# Designing a minibinder against glutaredoxin-related protein 5

The target is mitochondrial glutaredoxin-related protein 5 from Dorylaimia: MAKNLPGRLFGKTSAITMFFLPKVKSDKVVAFIKGVPEQPMCGFSKLVVQILDMHGVKFTSFDVLENDSLRRNMKLYSNWPTFPQVFIDGKLVGGADIMLEMHKNKELVQLLEKVGIKSAYSNEEGHLTNMDQVSIDS

The starting design is a helical minibinder of 63 residues: EPRRLSPENQAYADRVYKEIRASNARRIRRAGRAGDPELIARYERIAEGEYEVIREILLRKQQ

This is the structural model for those sequences.
């Protein structure tokens, strides 16, 4: 079992993987953002939170402003230079621009369904109208 | 170089911005029913500014 790593656990790459892999696998949807979902600290992070919220997706988030080490090392782990960073089923999907594009093209709905998440947009555009009533009023 | 969104991207920006505003309005109404004025104010602050981010993203994609 063991420490039989593919290419072995060497140097910072191994330490970075050991640190981040549990985080990106902690939920089906994981977002590394600036701030928290209730108070995003940049417009791109805010947009990702809004898109996920519109789809009704439960997600776990990590605030990269919590410390500089988290922020720097996450870029090395993902090989992606900016935040936000969204992971679905442990795989990097992208940032705000990718999420917006996937929302536009219905690709996000398809990806969420592939990993077992029912999106508010699963029944196309009509479903969004129903979400307007469900989440606020009783 | 386009400084303007294409008609298609303009329509999408307007639509998705409206979707975001509706989602935020639902969250604000829920916070109001819970009687939490600080949370209401927070969501109102969060609701602003998204249009310029959307516009910037879509302008880059037109390149």
């Amino acid at each position: 079992m063991a420490k039989n790593l593919p290419g072995r656990l060497f140097g910072k790459t191994s330490a970075i993987t050991m640190f981040f892999l549990p985080k990106v696998k902690s939920d089906k949807v994981v977002a590394f953002i600036k701030g928290v979902p209730e108070q995003p600290m940049c417009g791109f992070s805010k947009l990702v939170v809004q898109i996920l919220d519109m789809h009704g997706v439960k997600f776990t988030s990590f605030d990269v402003l919590e410390n500089d080490s988290l922020r720097r090392n996450m870029k090395l782990y993902s090989n992606w230079p900016t935040f936000p960073q969204v992971f679905i089923d442990g795989k990097l999907v992208g940032g705000a621009d990718i999420m917006l594009e996937m929302h536009k093209n219905k690709e996000l709905v398809q990806l969420l369904e592939k990993v077992g998440i029912k999106s508010a947009y699963s029944n196309e555009e009509g479903h969004l109208t129903n979400m307007d009533q469900v989440s606020i009023d009783s | 170089e386009p400084r303007r969104l294409s008609p298609e991207n303009q329509a999408y920006a307007d639509r998705v911005y409206k979707e975001i505003r509706a989602s935020n309005a639902r969250r604000i109404r829920r916070a109001g029913r819970a009687g939490d004025p600080e949370l209401i104010a927070r969501y109102e602050r969060i609701a602003e500014g998204e249009y310029e981010v959307i516009r910037e993203i879509l302008l880059r994609k037109q390149q």

The site is largely helical. It combines nonpolar target side chains (Phe44, Leu47, Met54, Leu100) with polar and charged ones (Lys46, Gln50, Asp53, Glu101, Lys104), and the binder meets it mainly with its first and third helices. All structures and outcomes here are predictions from a structural model, unverified by experiment.

1. Introducing Arg26Ala and Leu58Ala into the binder sharply decreases its predicted affinity. In the starting design, binder Arg26 rests against target Met131, and Leu58, in the third helix, against target Leu100. With both shortened, the model finds no reliable way to seat the binder. Lost packing is a plausible cause, though neither swap can be blamed alone. The starting design remains the running best.

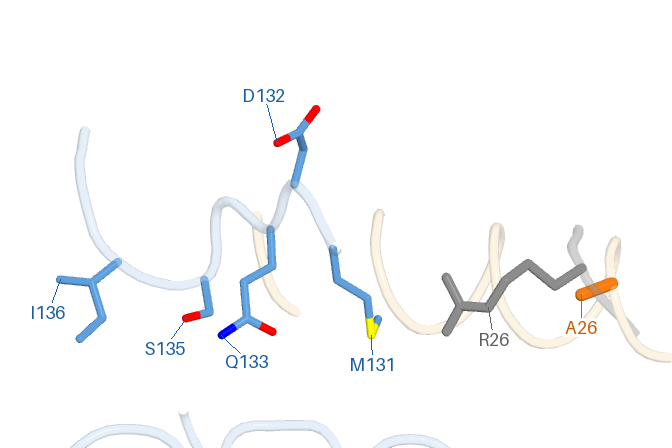
Arg26Ala near target Met131 and Asp132, with the old side chain in gray, the new one in orange and target residues in blue. Throughout, dashed lines are the polar contacts of just the one model drawn; the text goes by what most predictions agree on, which may be fewer bonds.

2. With Ile46Met installed, the model expects a superior binder. Binder Ile46, in the second helix, lies against target Lys46 and shares a backbone hydrogen bond with it. Methionine keeps these contacts and also reaches target Pro40 and Val49, suggesting that a longer, flexible chain suits this nonpolar patch. The design becomes the running best.

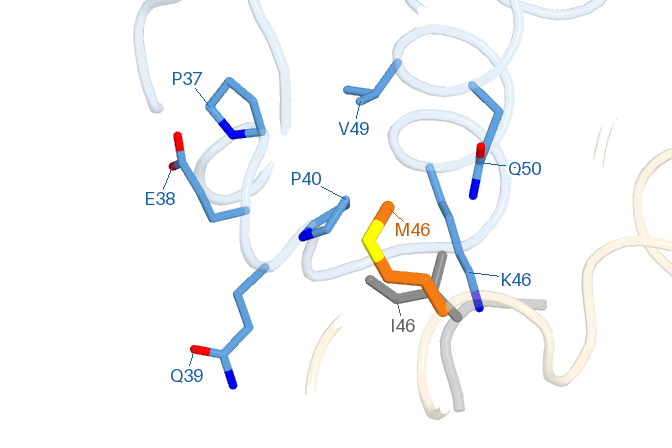
Ile46Met with target Pro40, Lys46 and Val49.

3. As for Tyr12Asp, the binder is predicted to bind about as well as before. Tyr12, in its first helix, contacts target Leu100 and Lys104 and hydrogen-bonds to their backbone. Aspartate gives up Leu100 but forms a salt bridge with Lys104, which may compensate. The swap is not kept.

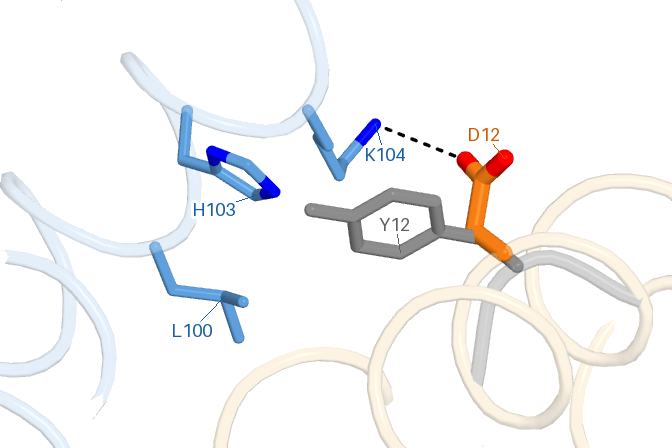
Tyr12Asp with target Leu100, His103 and Lys104.

4. As a result of Arg15Tyr and Ser23Lys, computed affinity falls steeply. Both lie in the binder's first helix, where position 15 makes no lasting target contact with either side chain. Position 23 leaves target Met54 for Asp53, without forming a salt bridge. The binder shifts, and its Met46 loses the backbone hydrogen bond to target Lys46. Either swap could be responsible, and both are dropped.

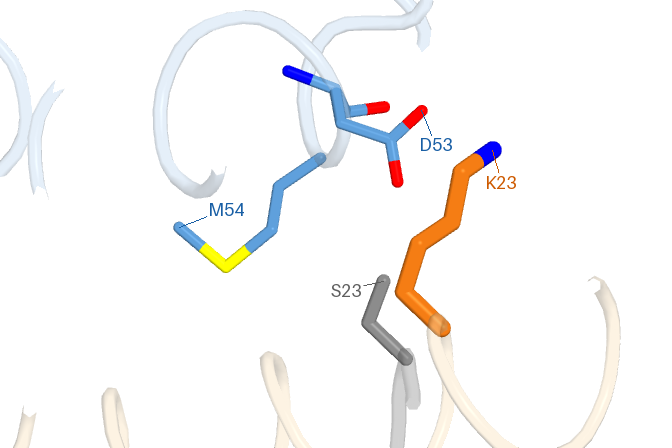
Ser23Lys with target Asp53 and Met54.

5. The predicted outcome of Ala47Leu for engagement of the target is an improvement. In the binder's second helix, alanine only grazes target Lys46, and leucine only grazes target Gln50, so direct contact explains little. The benefit may be indirect: binder Glu50 gains a hydrogen bond to the backbone of target Leu47, and binder Tyr12 reaches target His103, although some other contacts lapse. Leucine joins Met46 in the running best.

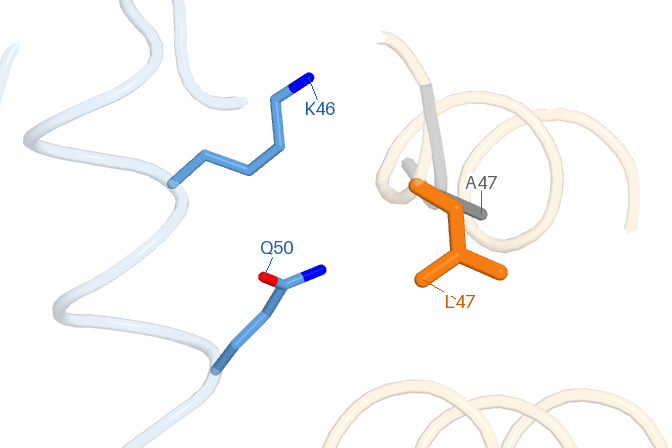
Ala47Leu with target Lys46 and Gln50.

6. When it comes to Arg27Gln, modelled binding stays about where it was. Arg27, in the binder's first helix, forms a salt bridge with target Asp53, whereas neutral glutamine finds no steady partner. The bridge appears dispensable, perhaps because water competes for such surface charges. The running best keeps arginine.

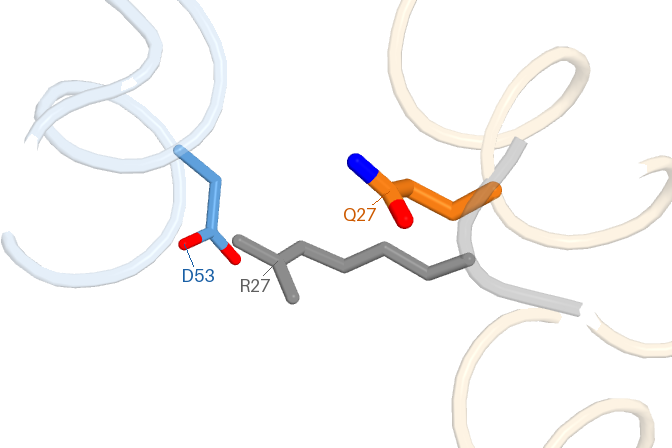
Arg27Gln with target Asp53.

7. Introducing Asn9Asp and Leu47Tyr lowers predicted affinity. Binder position 9, in the first helix, trades a hydrogen bond to target Lys104 for a salt bridge, while tyrosine, like leucine, merely brushes target Gln50. Binder Lys61 loses touch with target Asp97. These small changes do not clearly explain the decline or assign it to one swap. Neither is retained.

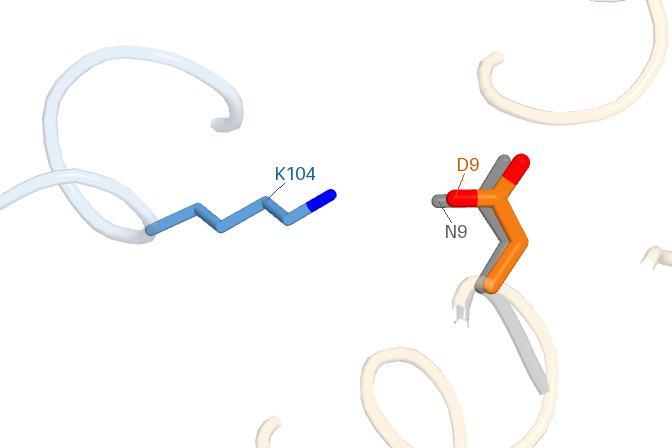
Asn9Asp with target Lys104.

8. With Arg26Asn installed, the binder is expected to prove roughly equivalent. Its Arg26 by now only skims target Asp132, and asparagine has no stable contact. This tolerance hints that Leu58Ala mattered more in design 1, but the replacement and background differ, so doubt remains. The running best is unchanged.

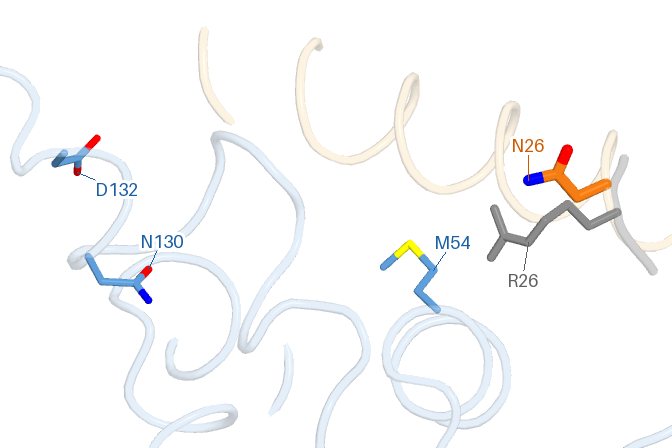
Arg26Asn near target Met54, Asn130 and Asp132.

9. As for Arg27Asp and Glu50Arg, the binder ends up binding far worse in the model. Its Asp27 cannot keep the salt bridge to target Asp53. In its third helix, Arg50 hydrogen-bonds to target Gln50 but loses glutamate's contacts with target Leu47 and brings positive charge close to target Lys46. The binder shifts position. Repulsion is a reasonable inference, though the two charge reversals are not separated. Both are discarded.

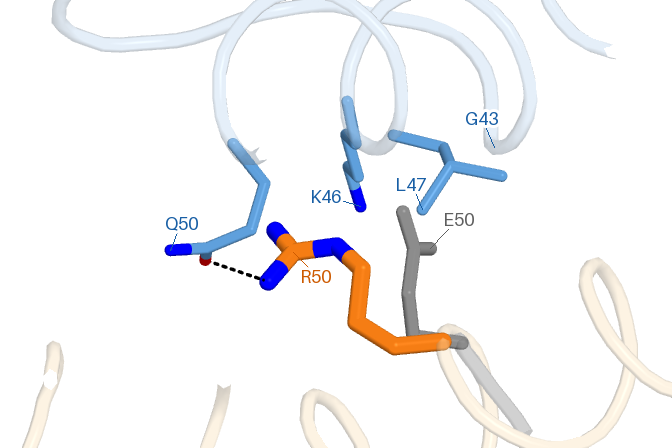
Glu50Arg with target Lys46, Leu47 and Gln50.

10. As a result of Val16Ile and Ser23Phe, predicted affinity increases. In the binder's first helix, Val16 sits against target Leu100, whereas isoleucine only lightly touches Met54, Leu100 and His103. Phenylalanine extends serine's contact with target Met54 to cover Asp53 too, and binder Arg27 gains a hydrogen bond to target Gln50. Broader coverage may help, but this design cannot divide the credit. Both swaps enter the running best.

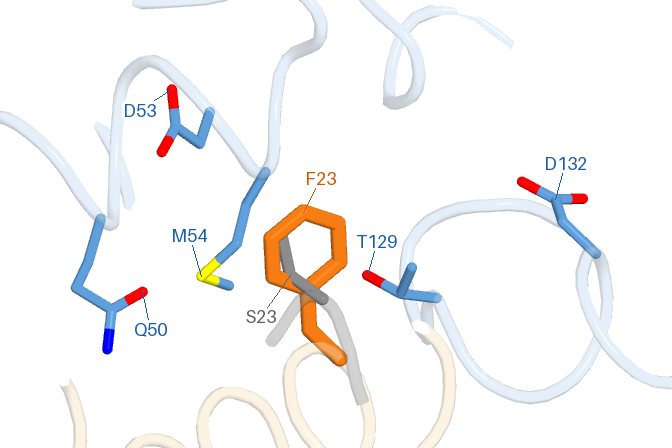
Ser23Phe with target Gln50, Asp53 and Met54.

11. The computed outcome of Ile20Leu is essentially no change. Both isomers lie against target Met54 from the binder's first helix. Leucine also reaches target Gln50, while binder Arg27 loses its hydrogen bond to that residue. Either nonpolar shape seems adequate, and isoleucine stays.

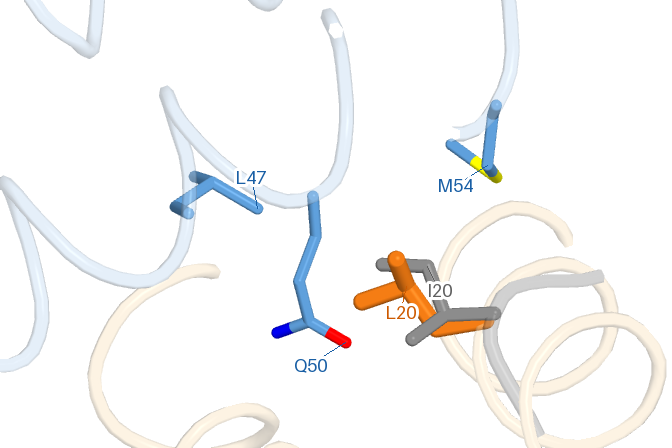
Ile20Leu with target Leu47, Gln50 and Met54.

12. When it comes to Glu50Ala and Arg60His, predicted binding stays much the same. In the binder's third helix, alanine surrenders glutamate's contacts with target Lys46 and Leu47, and histidine loses arginine's faint touch on target Phe44. Since Glu50 can be spared here, design 9 more likely suffered from the charges introduced than from losing glutamate. Neither swap is adopted.

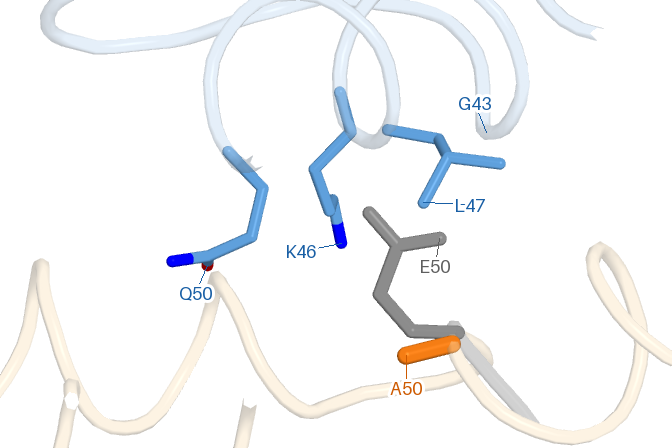
Glu50Ala with target Lys46, Leu47 and Gln50.

13. Introducing Met46Tyr leaves the binder's expected affinity about unchanged. Like methionine, tyrosine covers target Pro40, Lys46 and Gln50. It gives up target Val49 but hydrogen-bonds to the backbone of target Pro37, apparently an even exchange. Reach may matter more here than exact shape. The running best retains methionine.

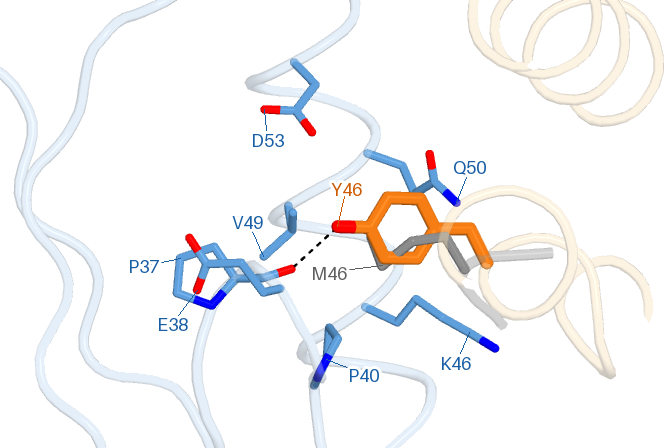
Met46Tyr with target Pro37, Pro40, Lys46, Val49 and Gln50.

14. With Tyr12Phe installed, the model anticipates a comparable binder. Both rings lie against target Leu100 and Lys104. Binder Tyr12 no longer makes its earlier backbone hydrogen bonds in the running best, so removing the hydroxyl probably costs little. Tyrosine remains.

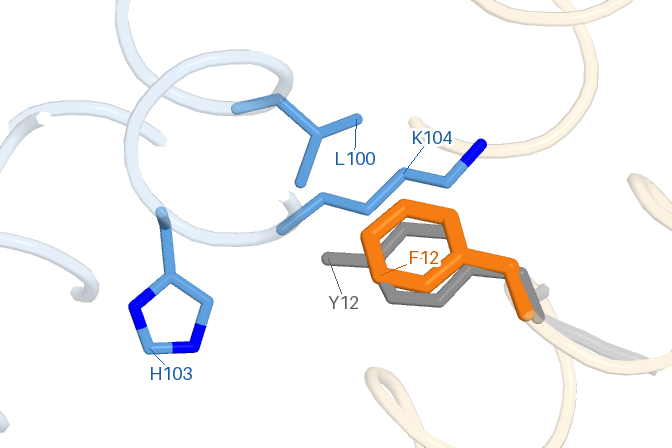
Tyr12Phe with target Leu100, His103 and Lys104.

15. As for Arg27Lys and Lys61Ser, the binder is computed to bind about as well as before. Its Lys27, though still positive, keeps neither arginine's hydrogen bond to target Gln50 nor the salt bridge to Asp53. Ser61, in its third helix, loses the bridge to target Glu101. These charge pairs seem to contribute little, and the swaps are set aside.

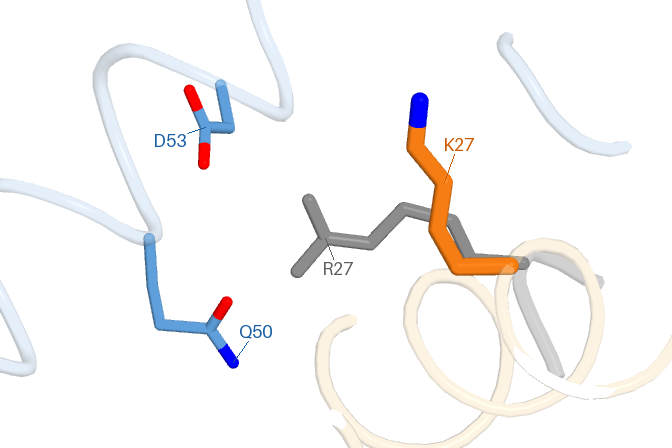
Arg27Lys with target Gln50 and Asp53.

16. As a result of Lys61His, predicted affinity holds. Binder position 61 exchanges its salt bridge with target Glu101 for packing and a hydrogen bond with target Asp97. Since serine was also tolerated, the position appears permissive. The running best keeps lysine.

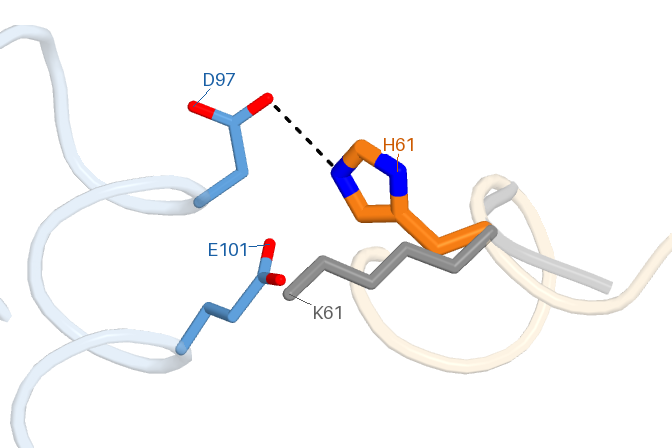
Lys61His with target Asp97 and Glu101.

17. The modelled outcome of Arg42Ala is no appreciable change. Arg42, in the binder's second helix, leans on Glu38 in a target loop, which alanine scarcely reaches. The opposite charges form no salt bridge to begin with, which may explain the small stake. The swap is not carried forward.

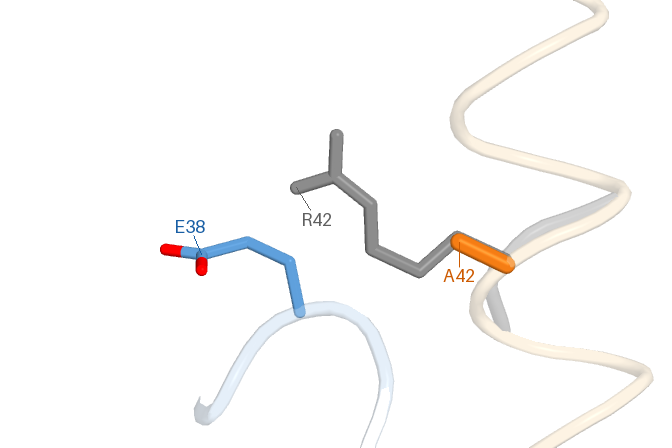
Arg42Ala with target Glu38.

18. When it comes to Phe23Ser, predicted binding gets worse. Serine still touches target Met54 but no longer covers Asp53, and binder Asn24 and Arg27 lose their hydrogen bonds to target Gln50. Because binder Ile16 stays in place, this reversal isolates a benefit from Phe23, probably through broader packing and support for its neighbors. Phenylalanine is retained.

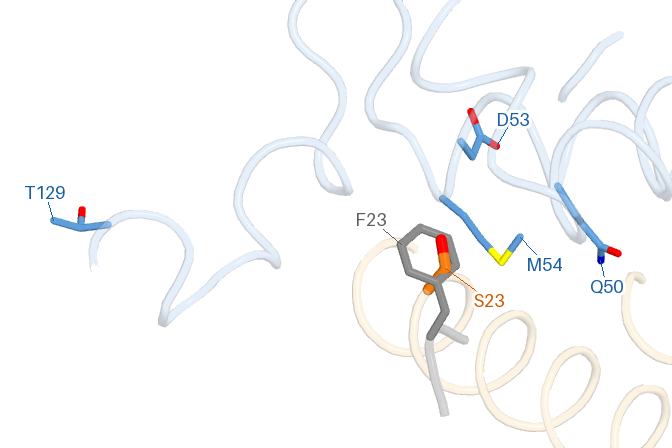
Phe23Ser with target Gln50, Asp53 and Met54.

The best design overall is design 10, carrying Val16Ile, Ser23Phe, Ile46Met and Ala47Leu. Its interface is modelled with confidence, and it is predicted to bind far better than the start.

Its sequence is: EPRRLSPENQAYADRIYKEIRAFNARRIRRAGRAGDPELIARYERMLEGEYEVIREILLRKQQ

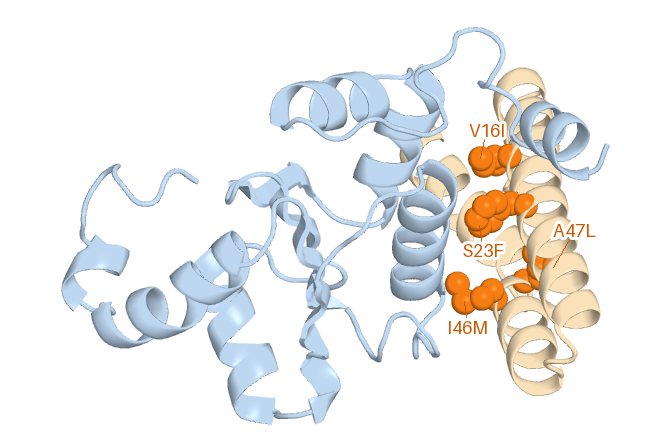
The final complex, with the target in pale blue, the binder in pale orange and side chains that differ from the start as orange spheres.

For this target, the predictions favor broad nonpolar coverage. The binder does best with an aromatic ring at position 23 over target Asp53 and Met54, methionine or tyrosine at 46 reaching target Pro40, and leucine at 47, whose role seems indirect. Isoleucine or leucine serves at 20, while the value of Ile16 alone is unknown. Binder Val53, Ile54 and Ile57 together cover target Phe44, Leu47 and Leu100, although no design tests them.

Individual salt bridges appear less important, and binder positions 12, 26, 27, 42, 50, 60 and 61 each tolerate some substitution. The predictions argue against shrinking binder Phe23 to serine and, less certainly, against placing like charges opposite target Lys46 and Asp53. They also disfavor Arg26Ala with Leu58Ala, Arg15Tyr with Ser23Lys, and Asn9Asp with Leu47Tyr, each judged only as a pair.